# Stepwise changes to a minibinder for a peptidoglycan hydrolase-like protein

The target was a peptidoglycan hydrolase-like protein with a peptidoglycan-binding domain, from Streptosporangiales.

Target sequence: MSAPPFQPPLMKYPPITRGPGVQRWQQQMRARGWNIAPDGEYGPISRRVCQNFQREHYLDPDGVVGPITWRAAWEAPGTVPPPAPPDVLQVGSYGEAVRTWEKQVDSRGWTIRNIDGAYDEETADVCRSMQSALGLPVTGRVDYRTWDAAWRERAAIPA

Starting binder: MKREELEKLSVEEARSTLAKIFNVSESEVDEGFNIVRDFTENIAELIDAFLDWIKQRKPELYEKQKDKLQ

Modelled complex:
Amino acid sequence: MSAPPFQPPLMKYPPITRGPGVQRWQQQMRARGWNIAPDGEYGPISRRVCQNFQREHYLDPDGVVGPITWRAAWEAPGTVPPPAPPDVLQVGSYGEAVRTWEKQVDSRGWTIRNIDGAYDEETADVCRSMQSALGLPVTGRVDYRTWDAAWRERAAIPA
Amino acid sequence: MKREELEKLSVEEARSTLAKIFNVSESEVDEGFNIVRDFTENIAELIDAFLDWIKQRKPELYEKQKDKLQ
Repeated sequence: MSAPPFQPPLMKYPPITRGPGVQRWQQQMRARGWNIAPDGEYGPISRRVCQNFQREHYLDPDGVVGPITWRAAWEAPGTVPPPAPPDVLQVGSYGEAVRTWEKQVDSRGWTIRNIDGAYDEETADVCRSMQSALGLPVTGRVDYRTWDAAWRERAAIPA
Repeated sequence: MKREELEKLSVEEARSTLAKIFNVSESEVDEGFNIVRDFTENIAELIDAFLDWIKQRKPELYEKQKDKLQ
């Protein structure tokens, strides 16, 4: 899908950039599967989401939405998920797969306080929030679909 | 409480004060602060980050309590 025309000003924080262009970018990022509210206010969460989006798409991670980052929000291909672990991740799970998933959802805006490879109740709460936002069964467990959804951007890849 | 008064507090005092104002735990205030922790230690930007966090994560609670911080 082609990006609408980018219109100044650049979207950045600080200070908070406000406006309908900010809201449109936020709506598009949310449609791609990023955890961001489309409130029309480019604040700290918007900046962090932007930086992580830029990193995933090999752009300069300056946290500023200019013409290139704007276009990428509509036109960049989705990120390919790594191979899913053989077992479901859930409370009590431990290891590199948990750490990998925690890092990914944190970068997408589902913040995890301790990215330590231990799947605890906080991790399960974050999982349920992510599942709810992405239209998945809200189980608090990371099955194949929940794993894939942490990387696969919805606007680029059909359900 | 006025925003400028909050900005004069230490980070520890601001954490406690925001938790009381918004009826959340200090751990939840820290979740907000963590949005910018690797970017800044500026109290105004930490407050912005928590306000952004609560507005997005707990919008009903934000709306109910927001007038306590001016």

Every structure and binding effect described here was computed, not measured.

## Around the target's Tyr13, Pro14 and Pro44

Step 1 put glycine in place of the binder's Ala49, which rested against the target's Pro44 from helix 4. Predicted binding was essentially unchanged, and the starting design remained the template for further replacements. Glycine only grazed Pro44, and the binder's Phe39 lost contact with the target's Pro14, so the alanine methyl seemed dispensable.

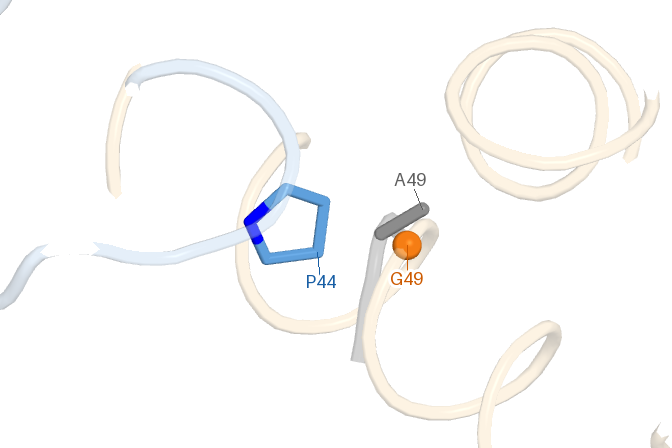
Glycine in place of Ala49 beside Pro44, with the old side chain gray, the new one orange and target residues blue. Each close-up shows one of several predicted models, with close polar atoms joined by dashes; the text follows the consensus of the predictions, so the two can differ.

Step 2 combined glutamate in place of Asp38, aspartate in place of Glu45 and serine in place of Ala49. Asp38, in helix 3, had no lasting contact, Glu45 brushed the target's Tyr13 and Pro14, and Ala49 met its Pro44. The set was predicted to diminish binding greatly. No reliable binding arrangement emerged, and no single replacement could be blamed.

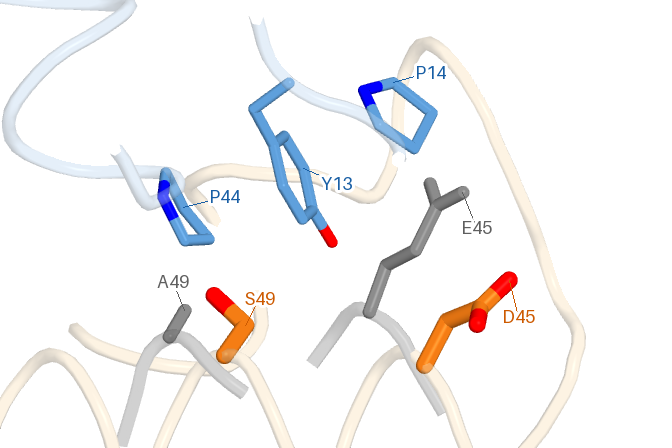
Aspartate in place of Glu45 and serine in place of Ala49, near the target's Tyr13, Pro14 and Pro44.

Step 3 tried glycine in place of both Asp52 and Gln56, and lysine in place of Arg57, all in helix 4. Asp52 lay against the target's Pro44 and Ile45 and hydrogen-bonded to the Ile45 backbone, despite the like charge of the target's Asp39 nearby. Gln56 touched the target's Ala37 and Ile45, while Arg57 skimmed its Thr111. These replacements were predicted to diminish binding, and the binder's position became uncertain. Two glycines may have removed useful surface and loosened the helix.

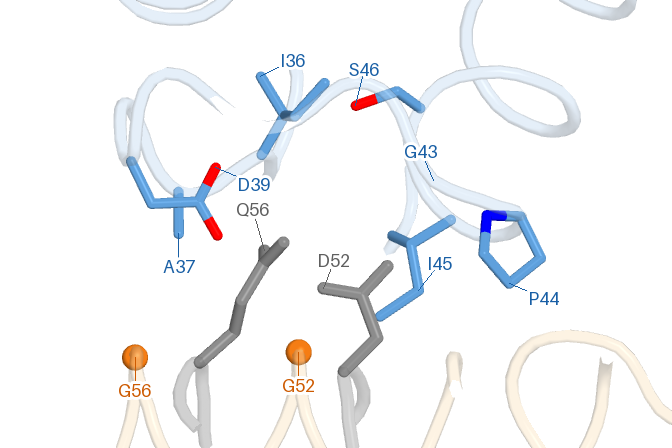
Glycine in place of Asp52 and Gln56, with the target's Ala37, Asp39, Pro44 and Ile45.

Step 4 introduced glutamine in place of Glu45, at the fringe of the target's Tyr13 and Pro14. This was predicted to boost binding greatly, and the variant became the template. Glutamine touched the pair just as lightly, so contacts did not explain the gain. Shedding a negative charge beside these largely nonpolar rings, and near the binder's Asp48, may have helped.

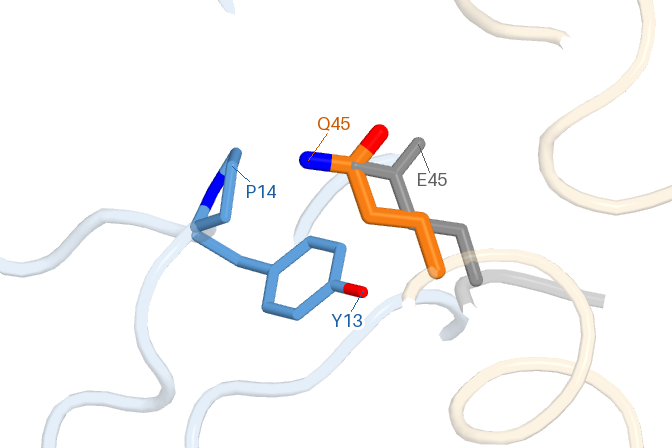
Glutamine in place of Glu45, next to the target's Tyr13 and Pro14.

Step 5 brought methionine in place of Phe39, threonine in place of Ala49 and glutamate in place of Arg57. Phe39, in helix 3, leaned on the target's Pro14 and Arg47, Ala49 on its Pro44, and Arg57 scarcely reached its Thr111. The prediction was for much diminished binding, with no dependable placement. Crowding at position 49 or the charge reversal at 57 could have contributed.

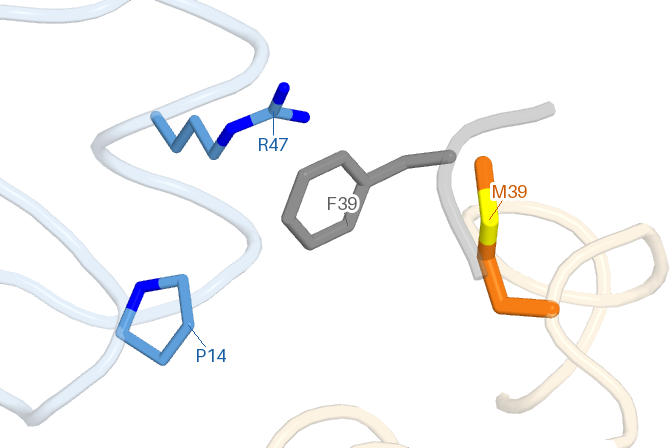
Methionine in place of Phe39 near the target's Pro14 and Arg47, with the variant overlaid on the earlier pose.

Step 6 used glutamine in place of Asn34 and isoleucine in place of both Asp48 and Ala49. Asn34 grazed the target's Arg48. The binder's Asp48 hydrogen-bonded to the target's Tyr13 and touched both that ring and Pro44, which Ala49 also met. Together they were predicted to diminish binding sharply, and the model settled on no clear complex. Isoleucine could not supply the side-chain hydrogen bond, and the added bulk may not have fitted.

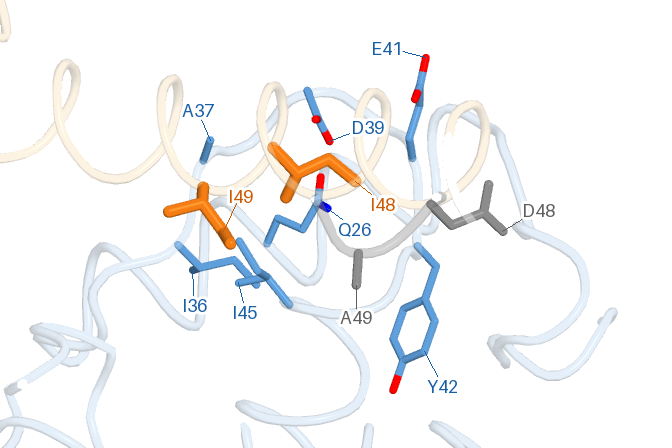
Isoleucine in place of Asp48 and Ala49, overlaid on the earlier pose, with target residues including Asp39, Glu41, Tyr42 and Ile45.

## The end of helix 4 and the target's loops

Step 7 placed isoleucine in place of Lys55, which formed a salt bridge with the target's Glu41. The replacement was predicted to diminish binding. Isoleucine found no stable partner, suggesting that this acidic edge suited a positive charge better than a hydrocarbon.

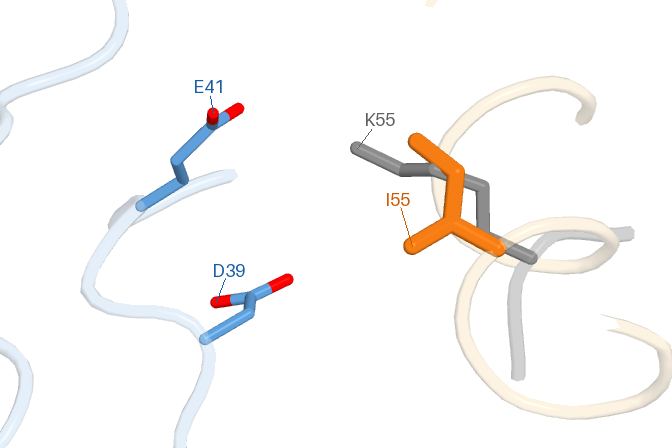
Isoleucine in place of Lys55, near the target's Asp39 and Glu41.

Step 8 joined leucine in place of Phe39, glutamate in place of Asp52 and leucine in place of Gln56. The old residues touched, respectively, the target's Pro14 and Arg47, its Pro44 and Ile45, and its Ala37 and Ile45. The combination was predicted to diminish binding heavily. Glu52 added hydrogen bonds to the target's Ser46, and Leu56 spread onto its Asn35 and Ile36. However, Leu39 lost steady contact, and both Glu52 and the binder's Ile35 left Pro44. Uncovering the two prolines may have outweighed the gains.

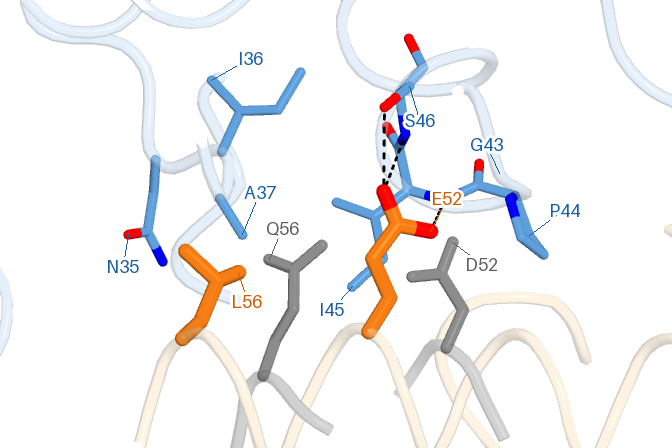
Glutamate in place of Asp52 and leucine in place of Gln56, along the target's Asn35 to Ala37 and Gly43 to Ser46.

Step 9 tested methionine in place of Phe39, asparagine in place of Asp48 and phenylalanine in place of Trp53. Phe39 covered the target's Pro14 and Arg47, Asp48 bonded to its Tyr13, and Trp53 lightly touched its Ile45. A large drop in binding was predicted, and the docking was unreliable. A weaker bond to Tyr13 was one possible cause among several.

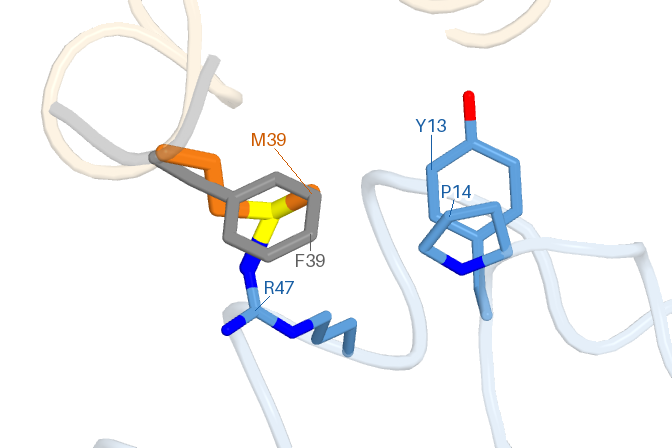
Methionine in place of Phe39, with the target's Tyr13, Pro14 and Arg47.

Step 10 set aspartate in place of Glu31, glutamate in place of Gln45 and phenylalanine in place of Gln56. Glu31, in helix 3, paired with the target's Arg113 but lay near its Glu122. Gln45 brushed the target's Tyr13 and Pro14, and Gln56 met its Ala37 and Ile45. The trio was predicted to diminish binding greatly. Asp31 kept the salt bridge, while Phe56 moved off Ile45 to cover the target's Asn35 to Ala37. Undoing step 4 plausibly caused much of the loss.

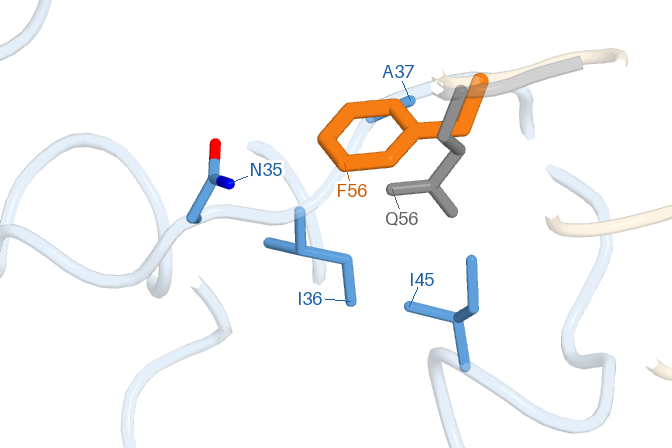
Phenylalanine in place of Gln56, beside the target's Asn35, Ile36, Ala37 and Ile45.

## Helix 3 and its neighbors in helix 4

Step 11 involved leucine in place of both Ile35 and Ile43, and histidine in place of Gln45. Ile35 sat against the target's Pro44 and Ile45, Ile43 had no regular target contact, and Gln45 skimmed the target's Tyr13 and Pro14. The set was predicted to boost binding and became the template. Leu35 kept only Ile45, but His45 now lay against Pro14. The binder's Phe39 also reached Tyr13, its Glu31 nestled against the target's Arg113, and its Gln56 bonded to the target's Asn35 backbone. Ring-against-proline packing may have helped, though no replacement was isolated.

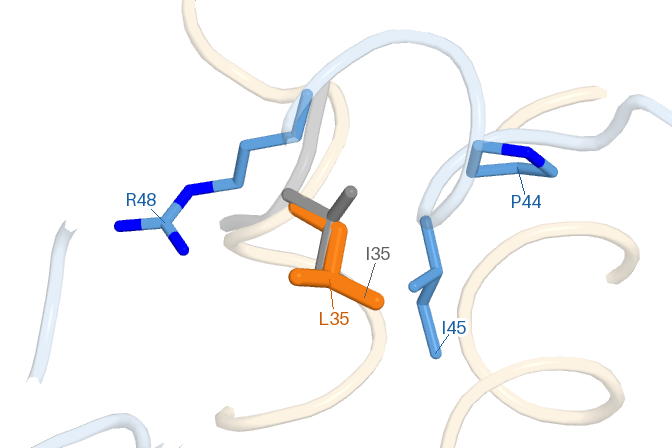
Leucine in place of Ile35, near the target's Pro44, Ile45 and Arg48.

Step 12 had leucine in place of Glu31, glycine in place of Ala49 and methionine in place of Gln56. Glu31 paired with the target's Arg113, Ala49 met its Pro44, and Gln56 bonded to its Asn35 and Ala37 backbones. Predicted binding stayed about level, so the template was kept. Leu31 still touched Arg113, Gly49 drew back from Pro44, and Met56 covered the target's Asn35 to Ala37 and Ile45. Nonpolar packing may have offset the lost polar bonds.

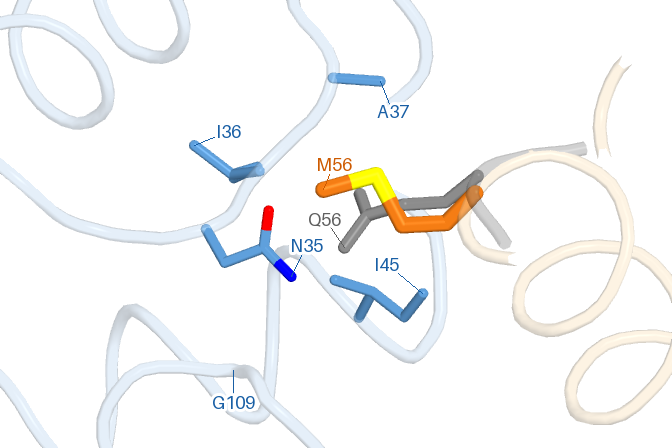
Methionine in place of Gln56, with the target's Asn35 to Ala37, Ile45 and Gly109.

Step 13 put asparagine in place of Glu31, methionine in place of Phe39 and proline in place of the binder's Glu41. Glu31 held the target's Arg113, Phe39 covered its Tyr13, Pro14 and Arg47, and Glu41 sat in a loop without lasting target contact. These replacements were predicted to boost binding, and all entered the template.

Asn31 moved to the target's Thr111, Met39 kept the phenylalanine's partners, and Pro41 stayed clear of the target. The binder's Leu35 gained the target's Pro44 and Arg48, and its Asp38 bonded to the target's Gln51. In exchange, the binder's Asp48 left Pro44, Lys55 lost a salt bridge to the target's Asp39, and Gln56 lost its bond to the target's Asn35. Helix 3 may have seated better, though the credit could not be divided. Methionine at 39 was evidently acceptable here, despite steps 5 and 9.

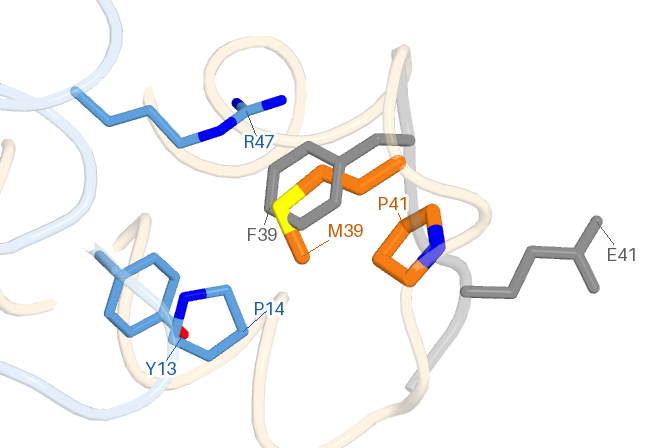
Methionine in place of Phe39 and proline in place of Glu41, with the target's Tyr13, Pro14 and Arg47.

## The Tyr13 side and the rim

Step 14 tried valine in place of Asp48, which touched and hydrogen-bonded to the target's Tyr13. This alone was predicted to diminish binding greatly. Valine contacted the target's Tyr13 and Pro44 but lacked the hydrogen bond, for which packing apparently could not substitute.

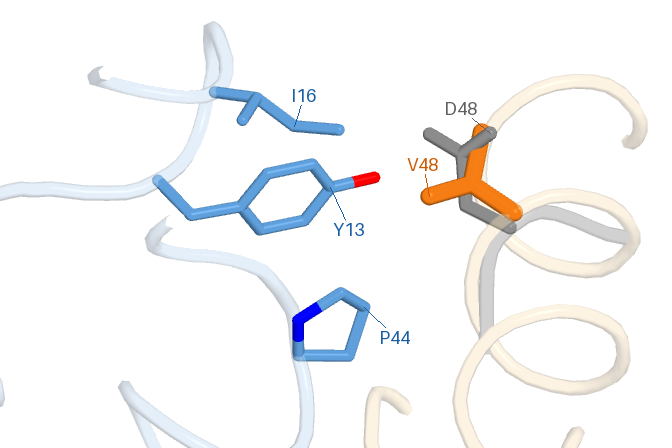
Valine in place of Asp48, among the target's Tyr13, Ile16 and Pro44.

Step 15 combined phenylalanine in place of Leu35, leucine in place of Asp38 and proline in place of Asp48. Leu35 met the target's Pro44, Ile45 and Arg48. Asp38 formed salt bridges with the target's Arg47 and Arg48 and bonded to its Gln51, while Asp48 held its Tyr13. The result was a steep predicted decline in binding. The binder shifted to another surface, with Phe35 near the target's His57 and Leu59, and Pro48 on its Tyr58. Losing both aspartates and putting proline in a helix probably undermined the original fit.

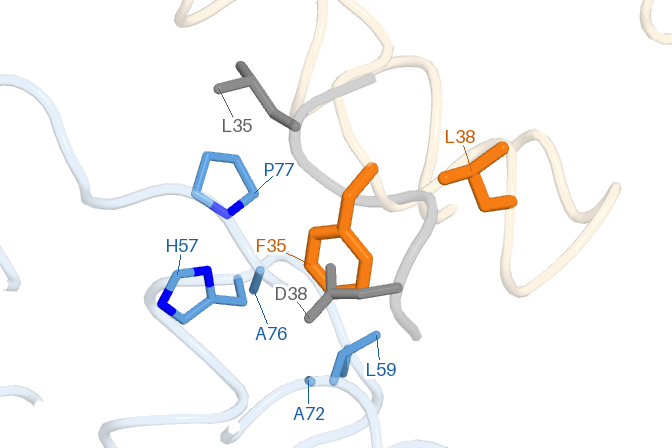
Phenylalanine in place of Leu35 and leucine in place of Asp38, with the old binder overlaid on the new pose near the target's His57, Leu59, Ala72, Ala76 and Pro77.

Step 16 introduced aspartate in place of His45, which lay against the target's Pro14. It was predicted to diminish binding severely. Asp45 only grazed the target's Tyr13, and the binder's Asp48 lost its hold on that residue. As with glutamate, a negative charge seemed unwelcome here, perhaps because it repelled Asp48.

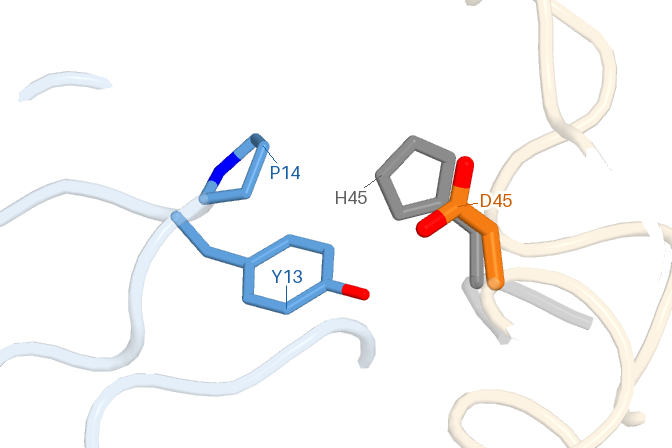
Aspartate in place of His45, beside the target's Tyr13 and Pro14.

Step 17 tested tyrosine in place of Met39, which covered the target's Tyr13, Pro14 and Arg47. Much diminished binding was predicted. Tyrosine lost Tyr13, while the binder's Asn31 and Leu35 left the target's Thr111 and Arg48, respectively. Since phenylalanine had fitted earlier templates, the hydroxyl, or a rigid ring in this altered setting, may have displaced helix 3.

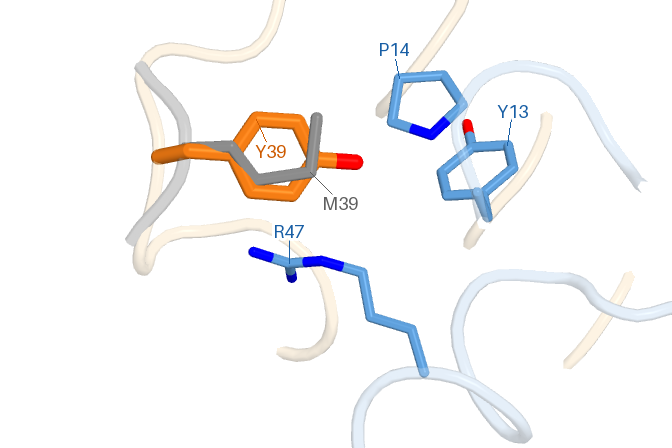
Tyrosine in place of Met39, with the target's Tyr13, Pro14 and Arg47.

Step 18 used asparagine in place of Lys55, by then only lightly touching the target's Asp39. The replacement was predicted to diminish binding. Asparagine touched Asp39 just as faintly, and the binder's Arg57 came away from the target's Asn35. Lysine's charge may have helped even without a steady salt bridge.

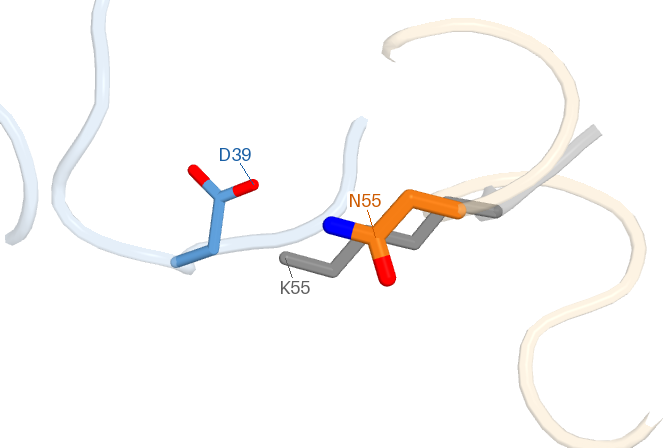
Asparagine in place of Lys55, near the target's Asp39.

## The resulting interface

The best design was the template from step 13, with a confidently modelled interface and far stronger predicted binding than the start. It carried Asn31, Leu35, Met39, Pro41, Leu43 and His45.

Final binder: MKREELEKLSVEEARSTLAKIFNVSESEVDNGFNLVRDMTPNLAHLIDAFLDWIKQRKPELYEKQKDKLQ

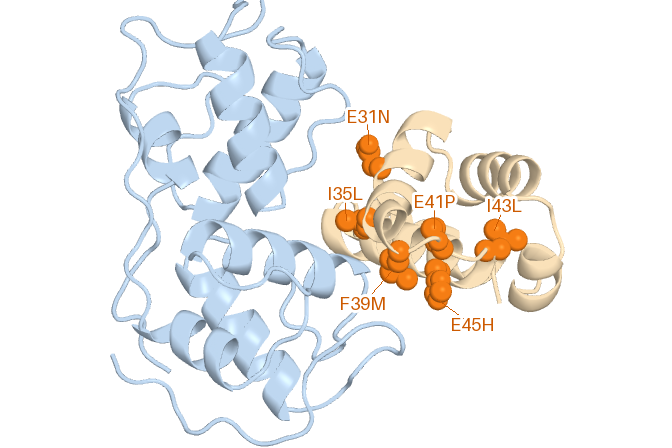
The final complex, with the target pale blue, the binder pale orange and the side chains that differ from the start as orange spheres.

The predictions favored covering the target's Pro44 and Ile45 with the binder's Leu35, Val36, Asp52 and a small residue at 49. Beside the target's Tyr13 and Pro14, they favored methionine or phenylalanine at binder position 39, histidine or glutamine at 45, and a hydrogen-bonding aspartate at 48.

Around this center, the preferred model paired the binder's Asp38 with the target's Arg47 and Arg48, and Asp30 with its Arg113. The binder's Trp53 bonded to the target's Thr111, Gln56 and Arg57 bonded to the target's loop backbone, and Lys55 faced the acidic edge.

The clearest things to avoid, by these predictions, were an acid at binder position 45, valine at 48, tyrosine at 39 and loss of the lysine at 55. Residues larger than alanine at 49 were also suspect, though they were tested only in combinations.